The target is ribosomal-protein-alanine N-acetyltransferase from the Terrabacteria group.

Target sequence: MPEIFDFTTFPTLTSERLVLRAPEPDDAADLFVWRSDPVVQRYNSEPMREVAEAAALIAELRREYADRRAIHWLVTLRDDDRPVGLFGYVGWAPGHHRADVGYDLRRDHWGRGIATEALDLLLRFGFDRMDLNRVEAQTIADNHESVRLLERLGFRRDGLRRSYSLEEDGTYHDGAIYGLLRHEYR

Starting minibinder sequence: MFLLFRRYHFDRHEARDPEGNDVVLYAIRDFEGRLRYYYVNVAGETVEVDPANVRELDSGRYIIL

Computed backbone of the complex, before any changes:
Amino acid sequence: MPEIFDFTTFPTLTSERLVLRAPEPDDAADLFVWRSDPVVQRYNSEPMREVAEAAALIAELRREYADRRAIHWLVTLRDDDRPVGLFGYVGWAPGHHRADVGYDLRRDHWGRGIATEALDLLLRFGFDRMDLNRVEAQTIADNHESVRLLERLGFRRDGLRRSYSLEEDGTYHDGAIYGLLRHEYR
Amino acid sequence: MFLLFRRYHFDRHEARDPEGNDVVLYAIRDFEGRLRYYYVNVAGETVEVDPANVRELDSGRYIIL
């Protein structure tokens, strides 16, 4: 039986080509590459302006893990320890067996199935080691790439929050709520 | 490809560290709205700052106590 995760040891996850590992302070410059890219961040927060912002984010992610509140992995390829994506769980409510998932990926690594493979690693960990019943994902409804990824992995849309967020370009966007239940995951 | 939502809200402030050096103070608000402060010190290390030690001056600058 797999041991239930309790934050004691950071759980490195692996697939044939990916290694998902803990964020470290030395990762700031690599994280900045895609966090400063306005194409990658189109449906996310404002692109970062300087590497120090990425350093601050890494410190926050490490603090959240130390506080046992969230877990994030940097995604690397097996033959190159330079990270290309950030995937993780936030809003973990252990007593309700649910968590929210979030992710992004460096632009020059899109279209290669990496996001699907990494998210599948997170989902297996979440259901098996975090004892989750439900994984939730929230996205801007017009983010068709993310919607397709979530639906491919079996997520179902639970709701739509009309005119939920105001984006940098002054337009309002609907927020879509997706869920995946343990018994639906394969 | 995109992460689906704003998990972290960043504000940046011009500030002075406890030794009087000019730094940038990053205010990060997490998924649950918890506010944390960080800056990069003169040695290049990222330092977490207790919110109780952060003060905004009338000028809009911040000081780190």
């Amino acid at each position: 039986m797999p041991e239930i995760f309790d934050f004691t040891t950071f759980p490195t996850l692996t697939s044939e080509r990916l290694v998902l590992r803990a964020p470290e302070p030395d990762d700031a410059a690599d994280l900045f590459v895609w966090r400063s890219d306005p194409v990658v961040q189109r449906y996310n927060s404002e692109p970062m302006r300087e590497v120090a912002e990425a350093a601050a984010l890494i410190a926050e992610l490490r603090r959240e893990y130390a506080d046992r509140r969230a877990i994030h992995w940097l995604v690397t390829l097996r033959d190159d320890d330079r990270p290309v994506g950030l995937f993780g769980y936030v809003g973990w409510a252990p007593g309700h067996h649910r968590a929210d998932v979030g992710y992004d990926l460096r632009r020059d690594h899109w279209g290669r199935g990496i996001a699907t493979e990494a998210l599948d690693l997170l989902l297996r960990f979440g259901f098996d080691r975090m004892d989750l019943n439900r994984v939730e994902a929230q996205t801007i409804a017009d983010n068709h790439e993310s919607v397709r990824l979530l639906e491919r992995l079996g997520f179902r849309r639970d709701g739509l929050r009309r005119s939920y967020s105001l984006e940098e370009d002054g337009t309002y966007h609907d927020g879509a709520i997706y869920g995946l239940l343990r018994h639906e995951y394969r | 490809m995109f992460l689906l939502f704003r998990r972290y809200h960043f504000d940046r402030h011009e500030a002075r560290d406890p030794e009087g050096n000019d730094v940038v103070l990053y205010a990060i608000r997490d998924f649950e709205g918890r506010l944390r402060y960080y800056y990069v010190n003169v040695a290049g290390e990222t330092v977490e700052v207790d919110p109780a030690n952060v003060r905004e001056l009338d000028s809009g600058r911040y000081i780190i106590l």

All structures and outcomes here are computed predictions, unverified by measurement.

What's the likely effect of changing the binder's arginine 7 to threonine and tyrosine 8 to methionine? A large loss in binding is predicted. In the starting binder's opening loop, Arg7 forms a salt bridge with target Asp100. Its neighbor Tyr8 rests against target His72 and a helix bearing Leu57, Glu60, Leu61 and Glu64, hydrogen bonding to Glu64. The mutant cannot be placed reliably, so neither edit takes the blame alone. The start remains the working design.

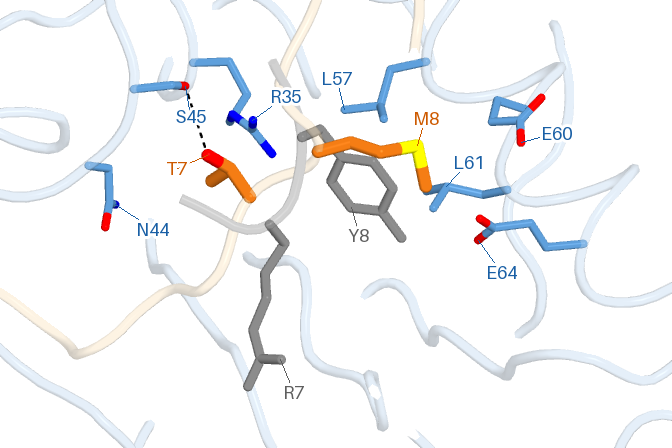
Arginine 7 to threonine and tyrosine 8 to methionine near target Leu57, Glu60 and Glu64, with old side chains gray, new ones orange and target residues blue. Here and below, any dashes link polar atoms that lie close in one sampled model; the description keeps to bonds found in a majority of the models.

What's the binding verdict on arginine 6 to histidine with phenylalanine 31 to isoleucine? Unfavorable: weaker predicted binding. Binder Arg6 touches target Ser45 and pairs with Glu167, whereas the shorter, mostly neutral histidine only grazes target Val90. In another binder loop, Phe31 covers target Val90, Gly91 and Asp100, while isoleucine finds no lasting contact. Either loss could matter.

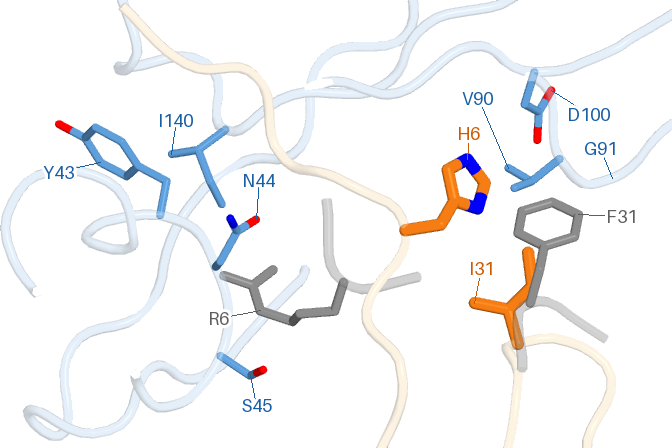
Arginine 6 to histidine and phenylalanine 31 to isoleucine, with target Ser45, Val90, Gly91 and Asp100.

Does a mutant with phenylalanine 31 to aspartate and arginine 36 to tyrosine retain, exceed or fall short of the working design's binding? It is predicted to fall far short. Arg36, on the binder's third strand, forms salt bridges with target Glu60 and Asp67 that tyrosine cannot make, and aspartate at 31 might repel target Asp100. These are inferences, as the mutant has no dependable bound structure.

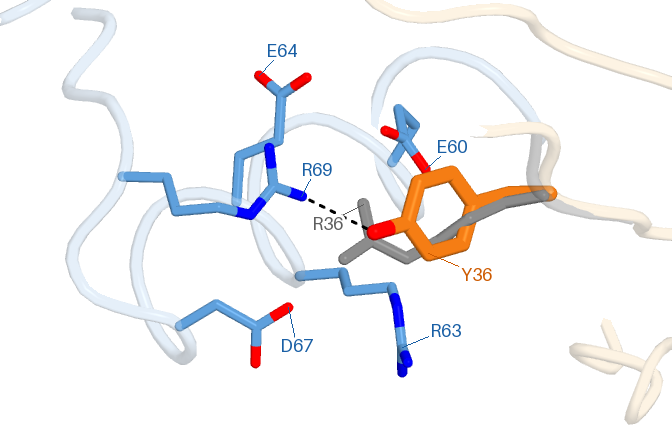
Arginine 36 to tyrosine beside target Glu60, Arg63 and Asp67.

What's the likely effect of arginine 6 to serine with arginine 12 to valine? Binding is predicted to be much weaker. Binder Arg6 pairs with target Glu167, and Arg12, on the binder's first strand, pairs with target Glu50 despite lying near target Arg49. The mutant's placement is uncertain, but removing these positive charges plausibly outweighs any relief from repulsion.

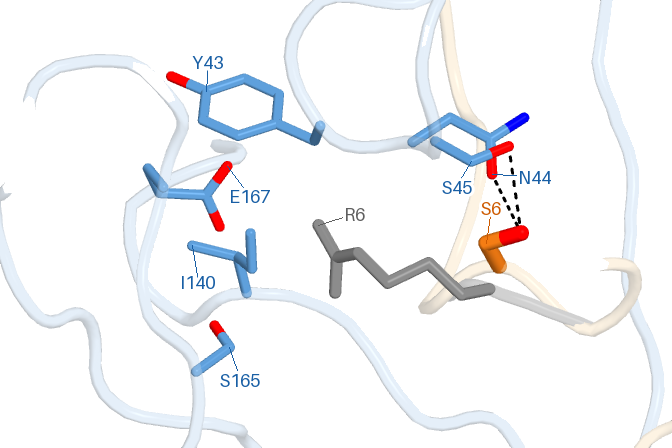
Arginine 6 to serine near target Ser45 and Glu167.

What's the verdict on leucine 3 to valine with arginine 12 to lysine? Unfavorable: binding is expected to weaken. Binder position 3 leaves target Asp104 for Tyr103, Ala137 and Leu150, adding a backbone hydrogen bond with Tyr103. Binder Lys12 pairs with target Glu53 instead of Glu50. These reasonable contacts do not explain the loss, though binder Phe31 and Tyr38 each give up some packing.

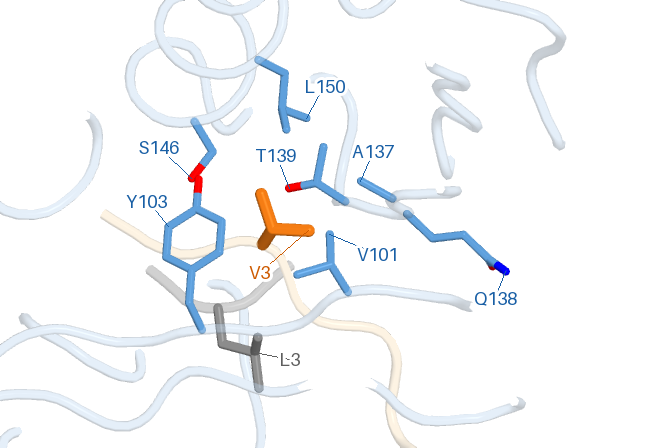
Leucine 3 to valine among target Tyr103, Ala137 and Leu150.

Does arginine 12 to aspartate with phenylalanine 31 to leucine match, beat or trail the working design? It trails far behind in predicted binding. The charge reversal puts an acid where the binder faced target Glu50, and leucine lacks the flat ring that lay on target Val90 and Gly91. Either may hurt, but no trustworthy complex emerges to show how.

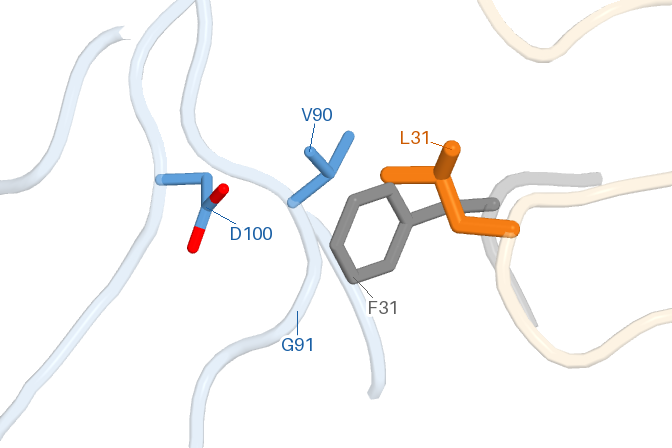
Phenylalanine 31 to leucine, overlaid on the earlier design's pose, with target Val90, Gly91 and Asp100.

What's the likely effect of leucine 3 to aspartate with phenylalanine 10 to methionine? A gain in binding is expected. Binder Leu3 leaned on target Asp104, while aspartate only brushes target Tyr43, Asn44 and Gln138. On the binder's first strand, Met10 keeps the contact with target Glu53 but drops Leu57. Aspartate may suit its polar neighbors, yet these sparser contacts offer no clear reason for the gain. Both edits enter the working design.

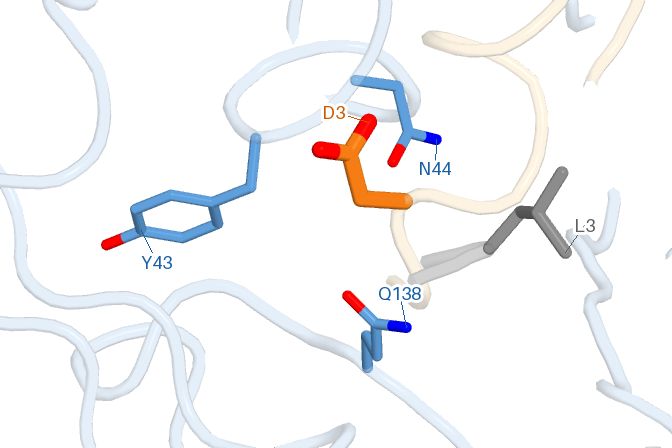
Leucine 3 to aspartate, with the old binder overlaid on the new pose, near target Tyr43, Asn44 and Gln138.

What's the binding verdict on aspartate 3 to tyrosine with glutamate 48 to glutamine? Unfavorable: much weaker predicted binding. Binder Tyr3 skims a wider patch, including target Tyr103 and Ile140, without settling against it. On the binder's fourth strand, Gln48 reduces a salt bridge with target Arg63 to a hydrogen bond and packing. Poorly seated bulk and lost charge are both possible causes.

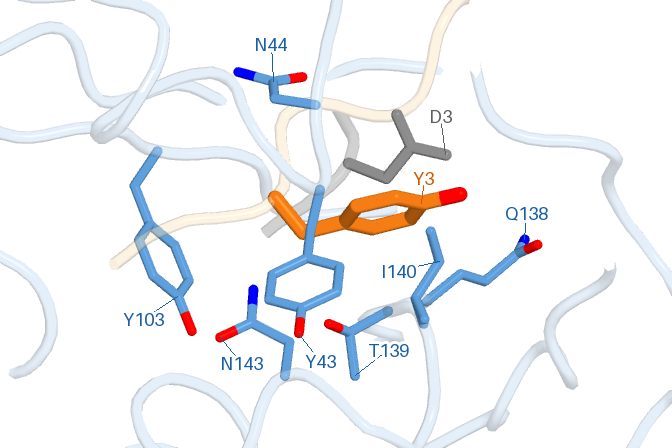
Aspartate 3 to tyrosine near target Tyr43, Tyr103, Gln138 and Ile140.

Does arginine 6 to glutamine with glutamate 48 to aspartate preserve, raise or lower binding? It lowers predicted binding sharply. In the working design, Arg6 hydrogen bonds to the backbone of target Tyr43 and Asn44 while pairing with Glu167, a combination neutral glutamine cannot reproduce. Aspartate shortens the binder's reach toward target Arg63. The mutant's position is too uncertain to tell which contacts survive.

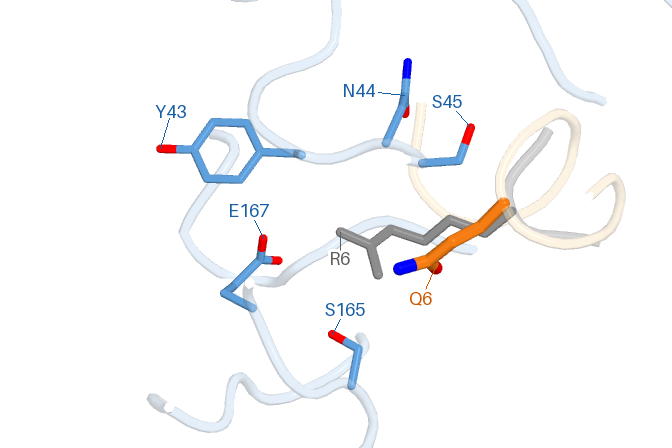
Arginine 6 to glutamine beside target Tyr43, Asn44 and Glu167.

What's the likely effect of leucine 4 to phenylalanine with methionine 10 to phenylalanine? A loss in binding is expected. Binder loop position 4 keeps target Gly102 but exchanges Val90 for His72 and Tyr103, while binder position 10 moves from target Glu53 to Met48 and Leu57. Binder Tyr8 loses touch with target His72, so the added rings may disturb its seating.

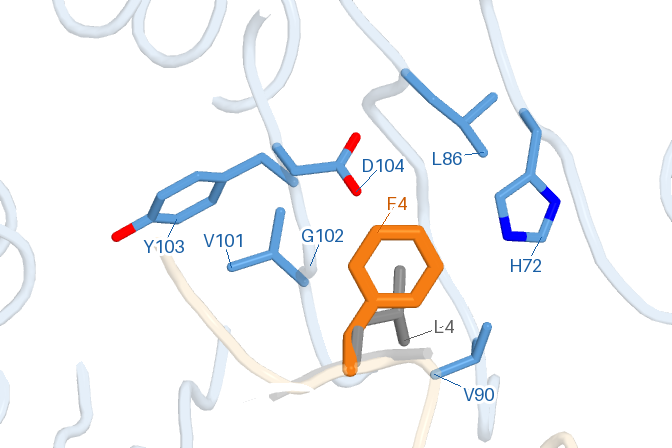
Leucine 4 to phenylalanine among target His72, Val90, Gly102 and Tyr103.

What's the verdict on phenylalanine 5 to aspartate with glutamate 48 to aspartate? Unfavorable: a large drop in computed binding. Binder loop position 5 swaps packing against target Arg35 for a salt bridge, and binder Asp48 still pairs with target Arg63. The cost may lie elsewhere, since binder Glu32 and Arg34 lose their respective bridges to target Arg69 and Asp67.

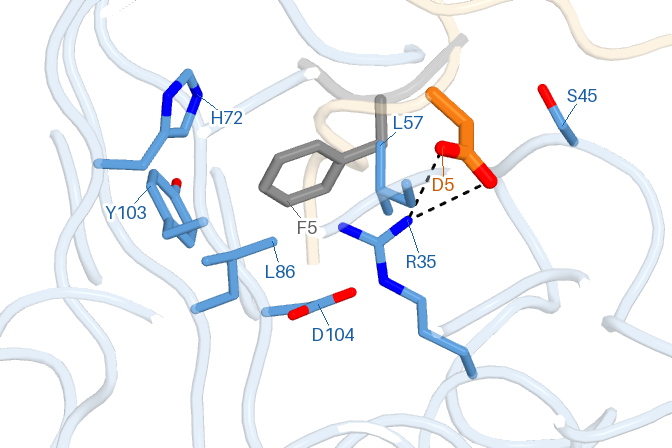
Phenylalanine 5 to aspartate beside target Arg35 and Ser45.

Does tyrosine 26 to phenylalanine with threonine 46 to serine retain, exceed or fall short of the working design's binding? It is expected to fall far short. On the binder's second strand, Phe26 still covers target Ala52, Glu53 and Ala56 but lacks the hydroxyl that bonded to Glu50. On the fourth, Ser46 rests on target Ala55, where threonine lightly met Ala55, Ala56 and Ala59. The missing hydroxyl or methyl could contribute, though such small contact changes hardly explain so large a drop.

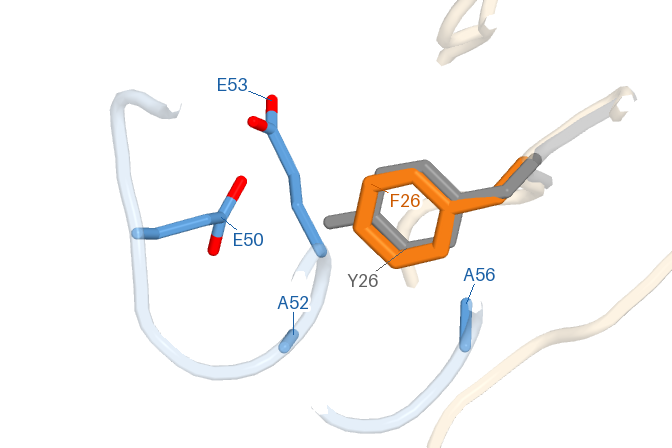
Tyrosine 26 to phenylalanine against target Glu50, Ala52, Glu53 and Ala56.

What's the likely effect of phenylalanine 5 to glutamine with threonine 46 to valine? Binding is predicted to be stronger. Binder Gln5 lies against target Ser45, where phenylalanine made a backbone hydrogen bond while leaning on target Arg35. Binder Val46 turns glancing contacts into packing against target Ala55 and Ala59, plausibly because a methyl suits alanines better than a hydroxyl does. Binder Phe2 also gains a backbone hydrogen bond with target Gln138. The credit cannot be divided, and both edits are carried forward.

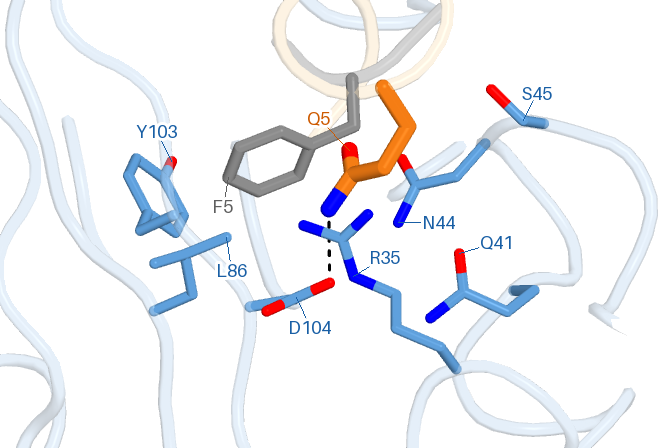
Phenylalanine 5 to glutamine near target Arg35, Asn44 and Ser45.

What's the binding verdict on leucine 4 to phenylalanine with tyrosine 26 to phenylalanine? Indifferent: no real predicted change, so neither is kept. Binder Phe4 extends beyond target His72 and Gly102 to Arg35, Leu86, Tyr103 and Asp104, while binder Phe26 again loses the bond to target Glu50. The effects may cancel, or both edits may be mild, with their earlier partners at positions 10 and 46 responsible for those mutants' losses.

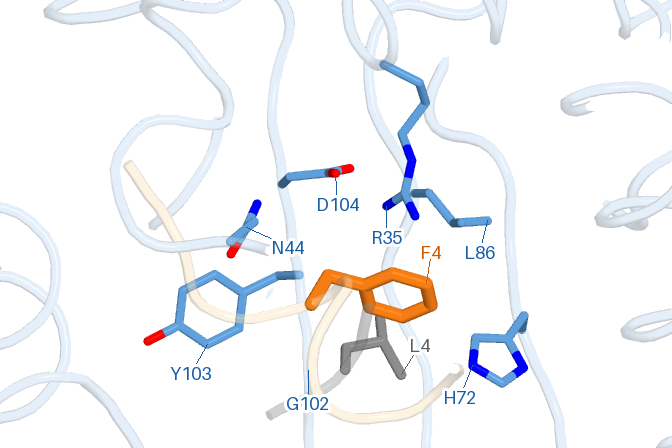
Leucine 4 to phenylalanine among target Arg35, His72, Leu86 and Tyr103.

Does valine 24 to threonine with aspartate 30 to serine match, beat or trail the working design? It beats it in predicted binding. Both sit on the binder's second strand, where position 24 only grazes target Glu50 before and after. Binder Asp30 paired with target Arg69 but sat close to the acidic Glu60 and Glu64, which neutral serine just brushes. Relief from repulsion is a plausible explanation, although neither edit is tested alone. Both join the working design.

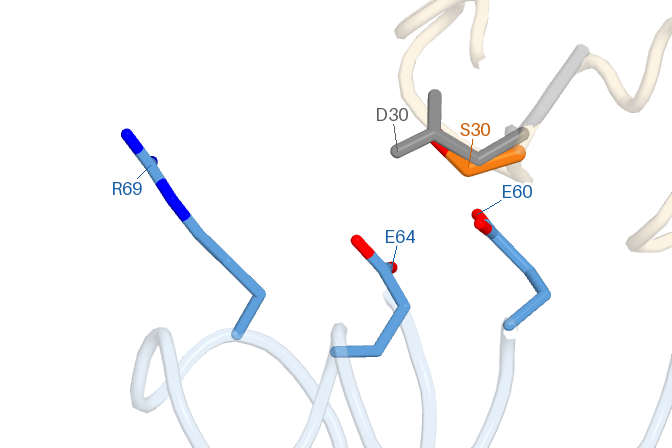
Aspartate 30 to serine beside target Glu60, Glu64 and Arg69.

What's the likely effect of leucine 4 to glutamate with arginine 36 to aspartate? Binding is predicted to be weaker. Now charged, binder position 4 leaves target His72, Leu86 and Gly102 for Asn44 and Tyr103. Binder Asp36 gains salt bridges with target Arg63 and Arg69, but forfeits those with Glu60, Glu64 and Asp67 and stays near Glu60. This largely acidic helix face appears to prefer a positive partner.

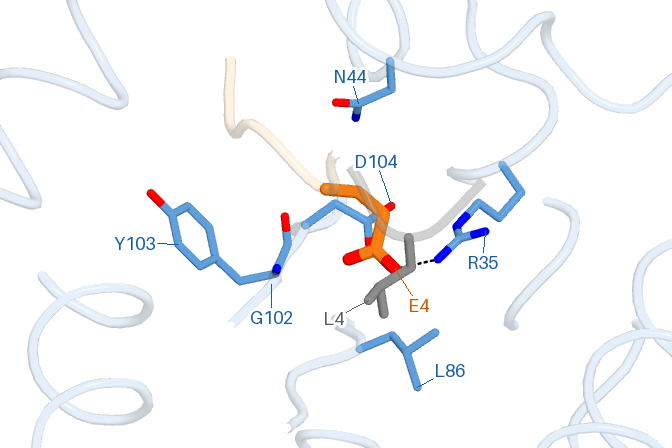
Leucine 4 to glutamate, with the old binder overlaid on the new pose, near target Asn44, Leu86 and Tyr103.

What's the verdict on arginine 7 to glutamine with tyrosine 38 to valine? Unfavorable: far weaker modelled binding. Binder Gln7 still touches target Val90 but loses arginine's hydrogen bond to the Val101 backbone. On the binder's third strand, Tyr38 spanned target Ala59 and Glu60 and hydrogen bonded to the latter, whereas valine reaches only target Ala56. Binder Tyr8 also loses its bond to target Glu64, so lost polar anchoring may be the cause.

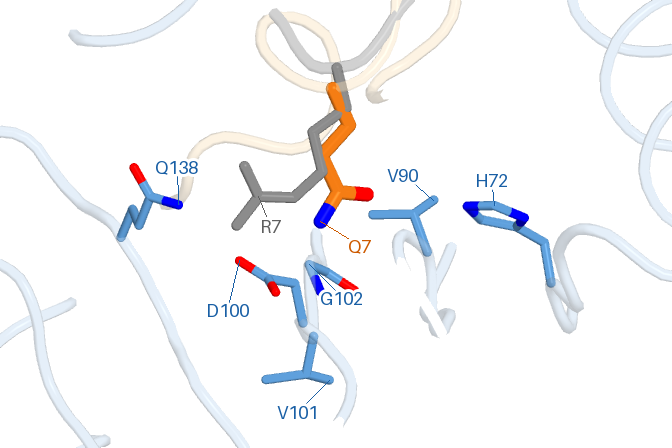
Arginine 7 to glutamine near target Val90, Asp100 and Val101.

Does phenylalanine 2 to tyrosine with arginine 6 to lysine retain, exceed or fall short of the working design's binding? It is predicted to roughly retain it, and neither edit is adopted. Binder loop position 2 trades packing against target Gln138 for a backbone hydrogen bond with Tyr103. Binder Lys6 holds none of arginine's contacts with target Tyr43, Asn44 and Glu167. Perhaps positive charge alone is useful here, or the new backbone bond compensates.

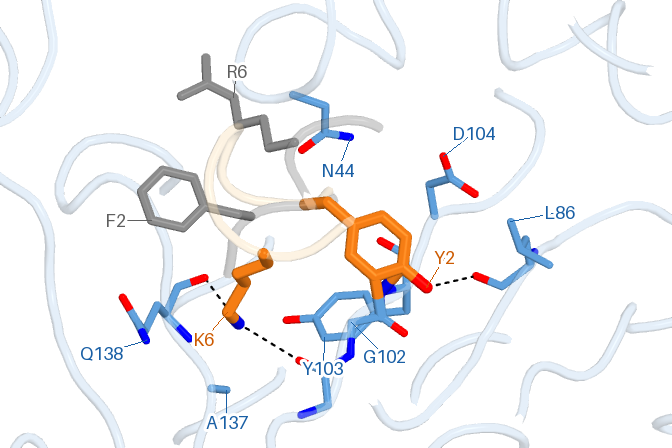
Phenylalanine 2 to tyrosine and arginine 6 to lysine, with target Asn44, Tyr103 and Gln138.

The best design overall is predicted to bind far better than the start, with a confidently modelled interface. It carries leucine 3 to aspartate, phenylalanine 5 to glutamine, phenylalanine 10 to methionine, valine 24 to threonine, aspartate 30 to serine and threonine 46 to valine.

Final sequence: MFDLQRRYHMDRHEARDPEGNDVTLYAIRSFEGRLRYYYVNVAGEVVEVDPANVRELDSGRYIIL

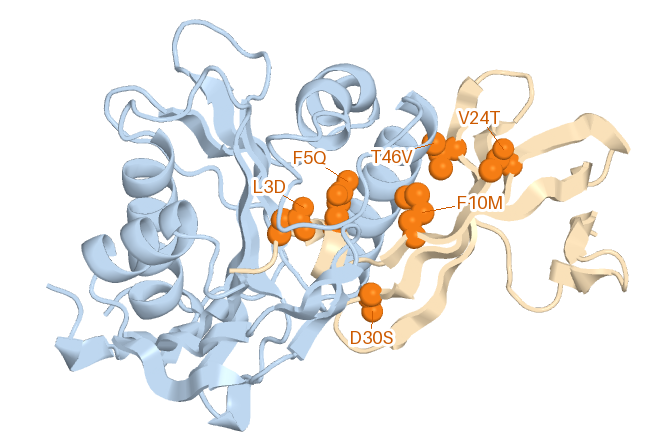
The whole final complex, with the target pale blue, the binder pale orange and side chains that differ from the start as orange spheres.

What does this target want from a binder? Because the edits come in pairs, preferences at single positions are inferences. Along the target helix from Ala52 to Asp67, the predictions favor nonpolar cover for the alanines, supplied by binder Ile28, Val40, Val46 and the rings of Tyr26 and Tyr38. They favor tyrosines at binder positions 8 and 38, which combine packing with hydrogen bonds to target Glu64 and Glu60. They also favor matched charges: binder Arg36 facing the acids, binder Glu48 facing target Arg63, and a small neutral residue at binder position 30.

Elsewhere on the binder, the predictions favor a hydrophobic residue at 4 near target His72 and Gly102, a positive charge at 6, arginines at 7 and 12, and phenylalanine at 31 over target Val90 and Gly91. Aspartate at 3, glutamine at 5 and methionine at 10 accompany predicted gains. The predictions disfavor acids at binder positions 4, 5, 12, 31 and 36, replacing the rings at 8, 31 or 38 with aliphatic side chains, and adding a salt bridge at the expense of established contacts.